Nanobody design against a bacterial RNase H type-1 domain-containing protein

The target is a bacterial RNase H type-1 domain-containing protein, possibly a single domain of it: MHKKIKIYTDGGARGNPGPAGCGAVIIDENNKIVAQYKKYLGEQTNNFAEYSAVILALAEAKKMPLCQGLEIEVLMDSELAVKQLNREYKVKNQELAKLFVKIYNLQHSFKLVNFFHVPREMNRQADLLVNEVIDEAMK

The starting nanobody, numbered sequentially along its chain, is: EVQLVESGGGLVQPGGSLTLSCAASGFTFKLHLMAWYRQAPGKKRELVAYITISGSPRYMKSVKGRFTISRDNAKNSVYLQMNSLRAEDTAVYYCAAHSAYRARFYWGQGTLVTVSS

In silico complex, binder last:
């Protein structure tokens, strides 16, 4: 197997829009969790949260020596976001377009960034981080 | 060492059928969600179908009703029965394994399916 860094990302809102958060789980080449990040986003849509999760993930990975110059596989449970980030679907929303540009710029810190759609059941650890950060914010 | 070895790819006419197999080793197969992905020429790899640890199958819209995923935990194997094949089903098909508990994700090497007249 070729050495690659895997990052599970998830973003979600309670309501659309509603209280939103994002999370990222970084997995090294030995399939070990090496970092987890979460961020409360305030009132946002689900798709905004999904893009924000990718931004969080890539920005934090950029700071990590083990990720620098490597291939990154970003694993997401949003088929729409994956198709948009792979440029198979257009990004029509102006706010999302700004996030798309941020993601595009962050990709240049790595050898290659690929996006894959995964079943929601495969993304539970990132989903947990989203729920944690929203729960914490709503106390 | 984790291995996922796909087999059963080949050339088939539109409307035909094909069964893909994936033999797994190097991990506890019964504790992993198993999936099939495909990559058509010039396109990104996309999810096709998956089967949970408990054996519950799920299908993407493009293949629902035509494809059947199954698993055999005794043989450490997952299968994809593909019926009513169409030209757009032409792709390299990849087996994948995922443990949600440990966030492990493994890819197979792929098997080519060609659907043409």

Every structure and binding effect described here is a computational prediction, not a measurement.

The first step puts arginine in place of Tyr101 and tyrosine in place of Phe105, both in the binder's CDR3. The predicted effect on binding, judged against the starting design, is a large reduction. Tyr101 only grazes the target's Gln125, whereas Phe105 lies against its Lys6, Leu75 and Met122. The variant cannot be placed reliably on the target, and the two mutations' effects cannot be separated. Neither is kept.

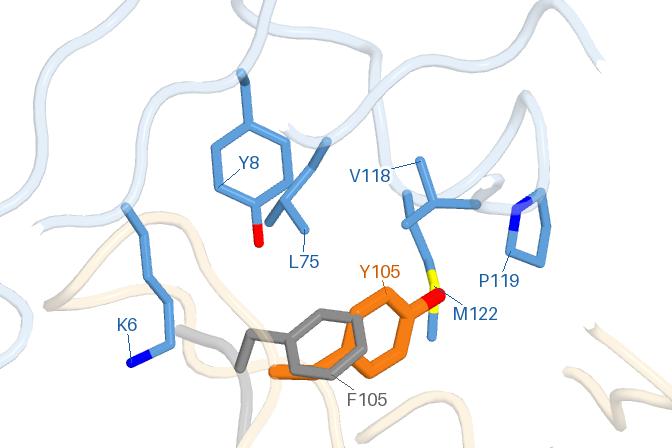
Tyrosine (orange) in place of Phe105 (gray), overlaid on the earlier pose, with target residues including Lys6, Leu75 and Met122 in blue. The close-ups each come from a single predicted structure, whose polar contacts are dashed; some don't hold up in repeat predictions, and the text doesn't count them.

Threonine in place of Pro57, in CDR2, is predicted to weaken binding to the target. Pro57 makes no lasting contact with the target, yet the variant's position becomes uncertain. The contacts do not explain this, though proline's rigidity may help shape the loop. The starting design remains the running best.

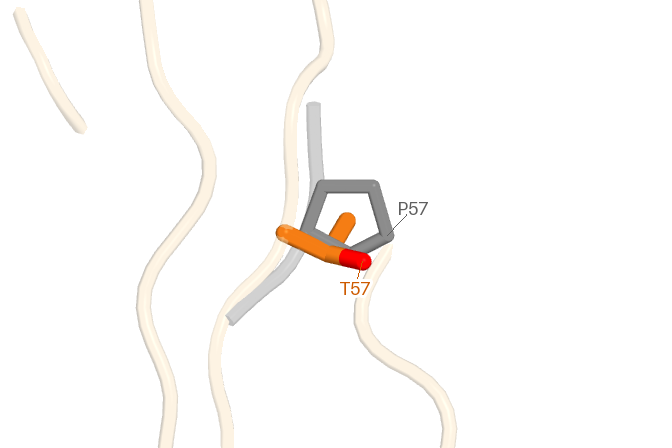
Threonine in place of Pro57, with no target residue near enough to draw.

For serine in place of Arg102 and proline in place of Phe105, both in CDR3, the computed effect on binding is strongly unfavorable. Arg102 only brushes the target's Asn31 and Gln125, so Phe105 has more packing to lose. No dependable binding arrangement emerges. Proline removes the aromatic ring and constrains the backbone, which could account for this, but the serine may contribute. Both are dropped.

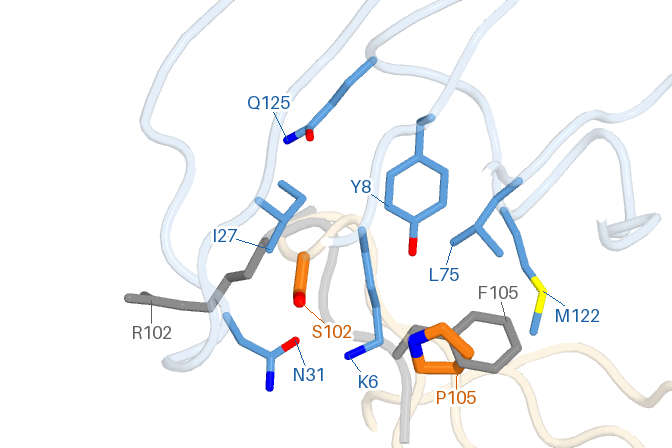
Serine in place of Arg102 and proline in place of Phe105, overlaid on the earlier pose near the target's Lys6, Asn31, Leu75 and Gln125.

With tyrosine in place of Leu33, in CDR1, the predicted effect on binding is a large improvement. Leucine rests on the target's Pro119 and Met122; tyrosine lies against Glu121 and Met122, both in a helix. Its broad ring and polar tip plausibly suit a surface where methionine adjoins a charged residue. Elsewhere, the binder's Tyr50 gains contact with Met122, while its Ala103 loses the target's Ile33 and its Phe105 loses Met122. This variant becomes the running best.

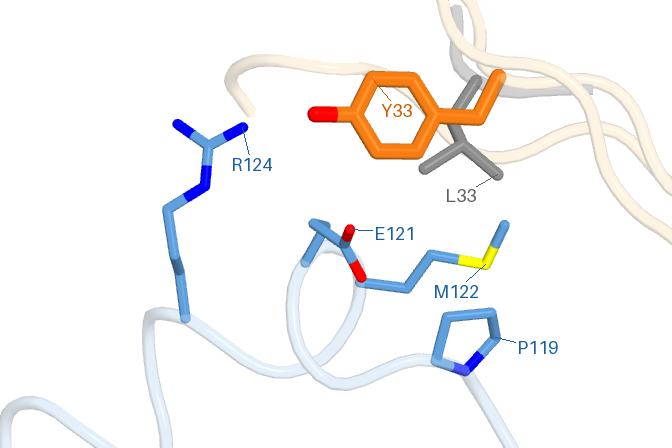
Tyrosine in place of Leu33, beside the target's Pro119, Glu121, Met122 and Arg124.

Tryptophan in place of Tyr50, in CDR2, together with leucine in place of Ala103, in CDR3, strengthens predicted binding. Tryptophan retains the packing against the target's Pro119 and Met122 and the hydrogen bond to Glu121, though it no longer packs against that glutamate. Where alanine reaches only the target's Tyr8, leucine also meets Ile27, Ile33 and Gln125, and the binder's framework Met60 gains contact with the target's His117. Fuller coverage of a largely hydrophobic patch is a reasonable explanation, but neither mutation is tested alone. Both join Tyr33 in the running best.

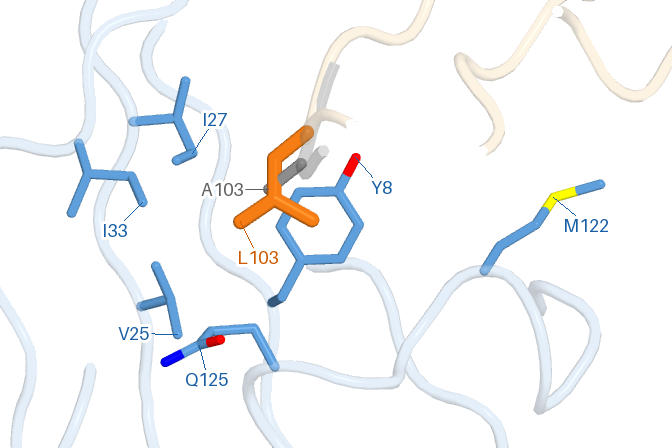
Leucine in place of Ala103, among target residues including Tyr8, Ile27, Ile33 and Gln125.

For alanine in place of Phe105, the modelled effect on binding is strongly unfavorable. In the running best, the phenyl ring sits against Lys6 and Leu75 on the target's strands. With alanine, no convincing complex forms in the model, presumably because a methyl group cannot cover the same nonpolar surface. Phe105 stays.

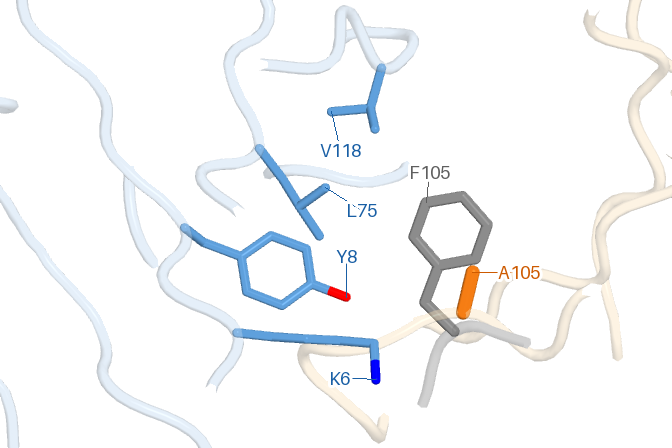
Alanine in place of Phe105, overlaid on the earlier pose beside the target's Lys6, Tyr8, Leu75 and Val118.

The expected effect on binding of isoleucine in place of Tyr33 and threonine in place of Pro57, judged against the running best, is a large reduction. Tyr33 covers the target's Glu121 and Met122, Pro57 has no steady partner, and the variant has no reliable placement. Branched isoleucine may be a poor substitute for a flat ring, but the threonine is unfavorable by itself in the starting design, so isoleucine cannot take all the blame. Neither is carried forward.

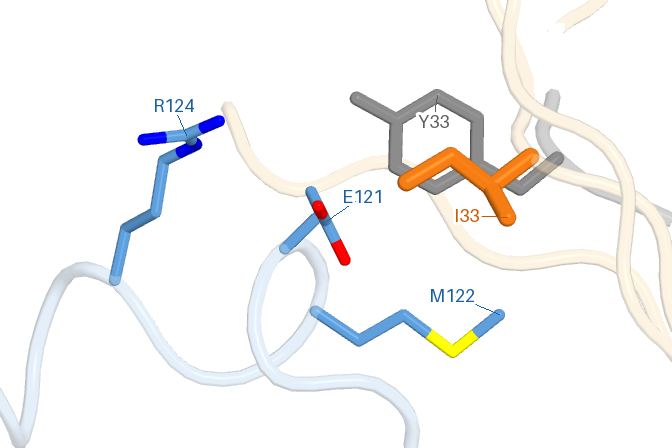
Isoleucine in place of Tyr33, near the target's Glu121, Met122 and Arg124.

Aspartate in place of Tyr33 is predicted to weaken binding greatly. The ring that lies on the target's Glu121 and Met122 is gone, and the model cannot settle the binder on the target. A short, negatively charged side chain probably both forfeits that packing and repels Glu121. Tyr33 is retained.

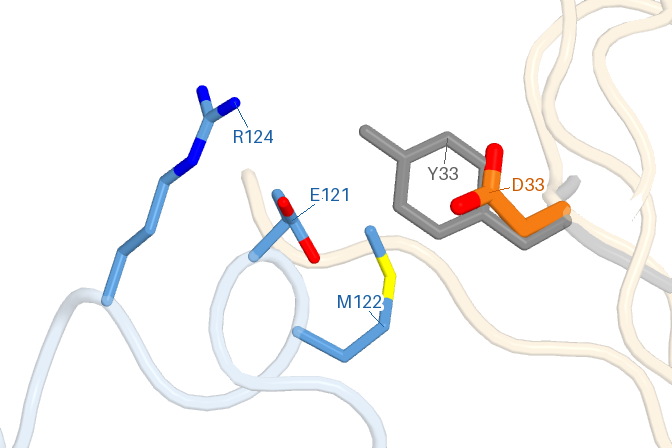
Aspartate in place of Tyr33, near the target's Glu121, Met122 and Arg124.

The next step puts tryptophan in place of Arg104 and histidine in place of Phe105, and its computed effect on binding is strongly unfavorable. Arg104 leans on the target's loop residue Asn31, and Phe105 on Lys6 and Leu75; the variant's contacts are too uncertain to describe. Histidine's polarity, tryptophan's bulk or both could be responsible. The running best stands.

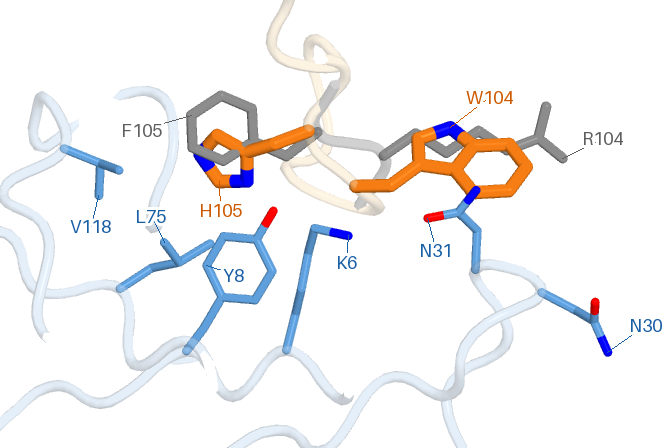
Tryptophan in place of Arg104 and histidine in place of Phe105, overlaid on the earlier pose near the target's Lys6, Asn31 and Leu75.

With arginine in place of His98 and tyrosine in place of Phe105, the predicted effect on binding is a large reduction. His98, in CDR3, nestles against the target's Tyr8 and Met122, hydrogen bonding to Tyr8 and to the Met122 backbone. A long, charged arginine seems unlikely to reproduce that geometry, but the variant gives no trustworthy pose and the tyrosine could be enough to explain the loss. Both are discarded.

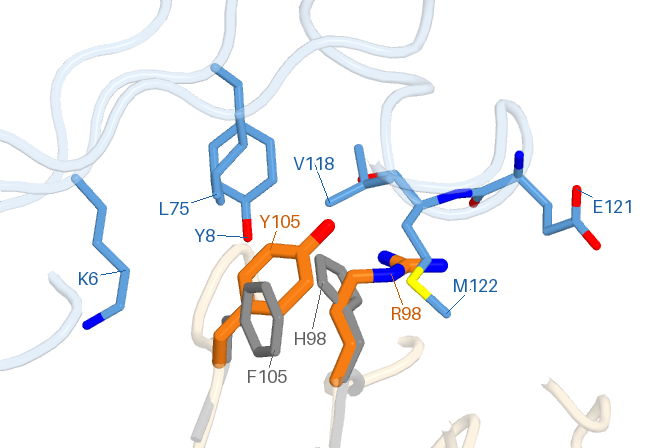
Arginine in place of His98 and tyrosine in place of Phe105, overlaid on the earlier pose near the target's Lys6, Tyr8, Leu75 and Met122.

Tyrosine in place of Phe105, now on its own, sharply weakens predicted binding. The only addition is a hydroxyl on the ring that meets the target's Lys6 and Leu75, yet the binder no longer docks with any certainty. The site may lack room for the hydroxyl or a hydrogen-bonding partner for it. This mutation could therefore explain both earlier losses that include it, without showing that its companions are harmless. It is not kept.

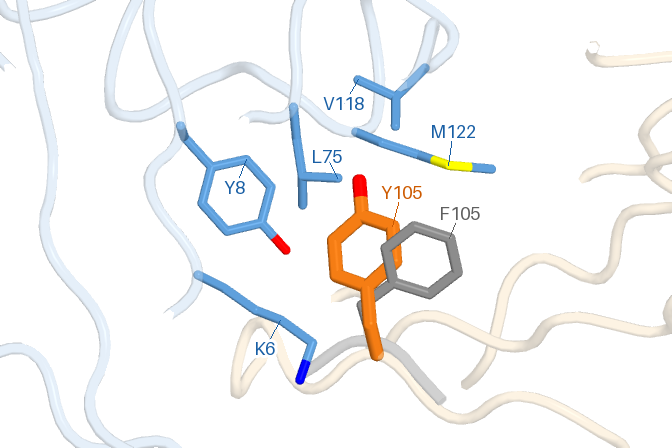
Tyrosine in place of Phe105, overlaid on the earlier pose beside the target's Lys6, Tyr8, Leu75 and Val118.

For glutamine in place of Arg104, the modelled effect on binding is essentially null. Glutamine rests against the target's Asn31 just as arginine does, which suggests that this contact needs no positive charge. The running best keeps Arg104.

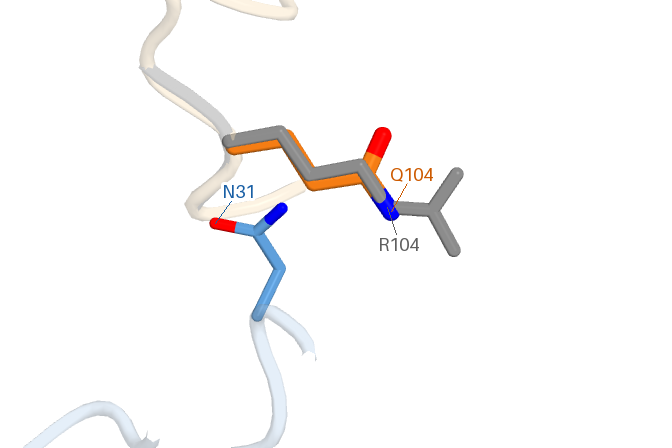
Glutamine in place of Arg104, beside the target's Asn31.

The expected effect on binding of tyrosine in place of Trp50 and leucine in place of Phe105 is a large reduction. Tyrosine keeps the contact with the target's Pro119 and the hydrogen bond to Glu121, but packs against Glu121 instead of Met122. Leucine reaches the target's Leu75 but not Lys6, and the binder's Trp107 loses its hydrogen bond to the target's Glu73. Since Tyr50 serves in earlier running bests, the smaller side chain at 105 is the likelier cause, though it is not isolated. Neither mutation is adopted.

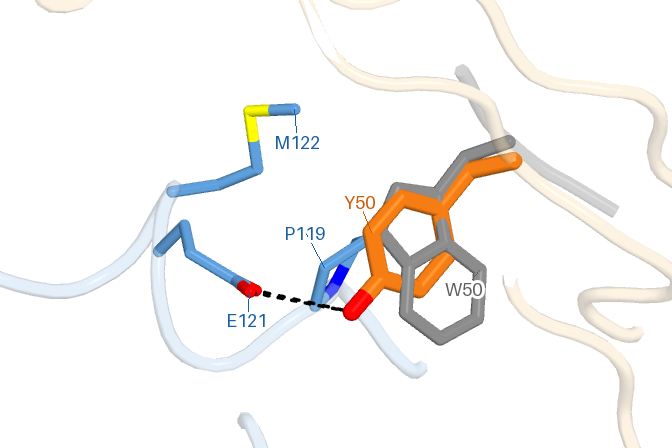
Tyrosine in place of Trp50, beside the target's Pro119, Glu121 and Met122.

Threonine in place of Phe105 is predicted to weaken binding greatly. The variant has no well-defined position on the target. Small, branched and partly polar, threonine probably cannot span the target's Lys6 and Leu75 as the phenyl ring does. The running best is unchanged.

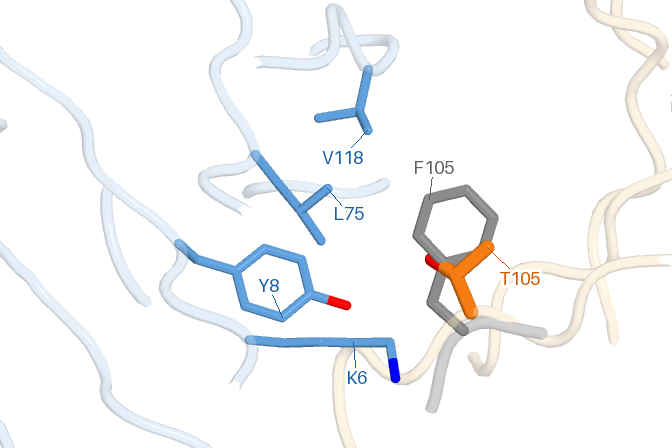
Threonine in place of Phe105, overlaid on the earlier pose beside the target's Lys6, Tyr8, Leu75 and Val118.

For asparagine in place of Tyr33, the computed effect on binding is strongly unfavorable. Asparagine still touches the target's Met122 but loses Glu121. Because it is uncharged, repulsion is unlikely to be the whole explanation for the aspartate result; a short polar side chain seems to offer too little packing surface here. Tyr33 stays.

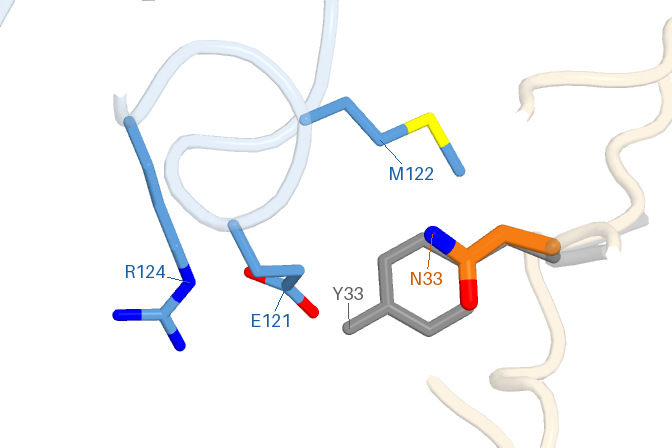
Asparagine in place of Tyr33, near the target's Glu121, Met122 and Arg124.

With histidine in place of Tyr106, in CDR3, the predicted effect on binding is a reduction. Both side chains merely skim the target's Asn31, so the contacts do not account for the difference. The mutation is dropped.

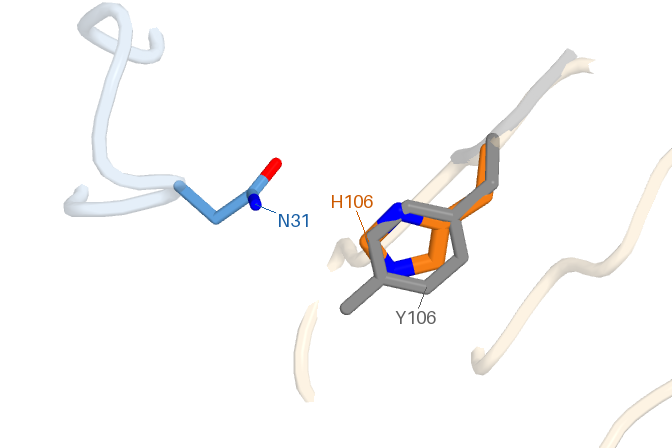
Histidine in place of Tyr106, near the target's Asn31.

Leucine in place of Tyr33, which restores the starting residue, weakens predicted binding. Leucine holds on to the target's Met122 but not Glu121, while the binder's Trp50 loses contact with Met122 and its Leu103 with the target's Tyr8. The tyrosine may thus help seat other parts of the interface. The loss is smaller than with asparagine or aspartate, consistent with a nonpolar side chain doing part of the ring's job. Tyr33 is retained.

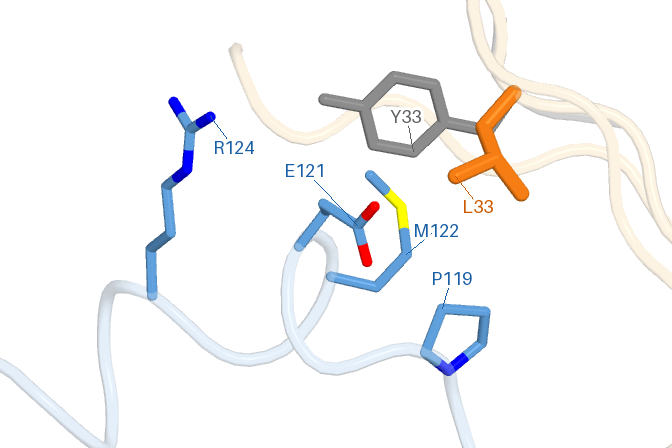
Leucine in place of Tyr33, beside the target's Pro119, Glu121, Met122 and Arg124.

The best design overall carries tyrosine in place of Leu33, tryptophan in place of Tyr50 and leucine in place of Ala103. It is predicted to bind far better than the starting design, and its interface is modelled with confidence.

Its sequence is: EVQLVESGGGLVQPGGSLTLSCAASGFTFKLHYMAWYRQAPGKKRELVAWITISGSPRYMKSVKGRFTISRDNAKNSVYLQMNSLRAEDTAVYYCAAHSAYRLRFYWGQGTLVTVSS

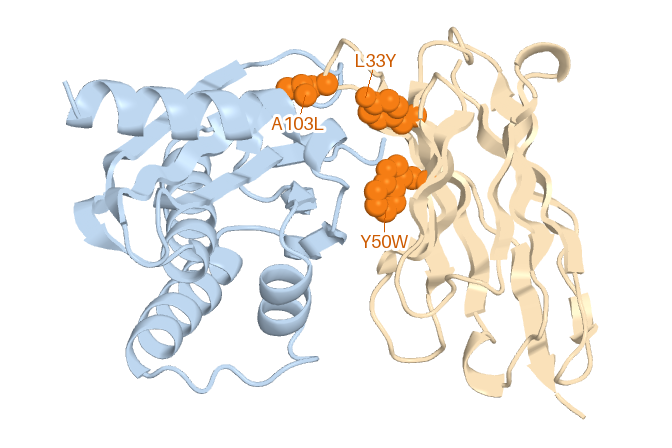
The whole final complex, with the target in pale blue, the binder in pale orange and the side chains that differ from the start as orange spheres.

Against this target, the predictions favor large aromatic side chains over its Pro119, Glu121 and Met122: tyrosine at binder position 33 and, at 50, a ring that can hydrogen bond to Glu121. Tryptophan at 50 is favored as a pair with leucine at 103, which covers the target's Tyr8, Ile27 and Ile33. Binder position 105 calls for phenylalanine against the target's Lys6 and Leu75, as every variant that replaces it fares far worse. Position 104 accepts either arginine or glutamine.

The modelled interface also includes hydrogen bonds from the binder's His98 to the target's Tyr8 and Met122 backbone, though His98 is never changed alone. Among the untested framework contacts, the binder's Tyr37 and Trp107 hydrogen bond to the target's His117 backbone and Glu73 respectively, and its Glu46 forms a salt bridge with the target's Lys83. The predictions argue against shrinking Phe105 or adding a hydroxyl to it, against short polar or acidic residues at binder position 33, and against threonine at 57 or histidine at 106, even though those positions make little or no contact with the target.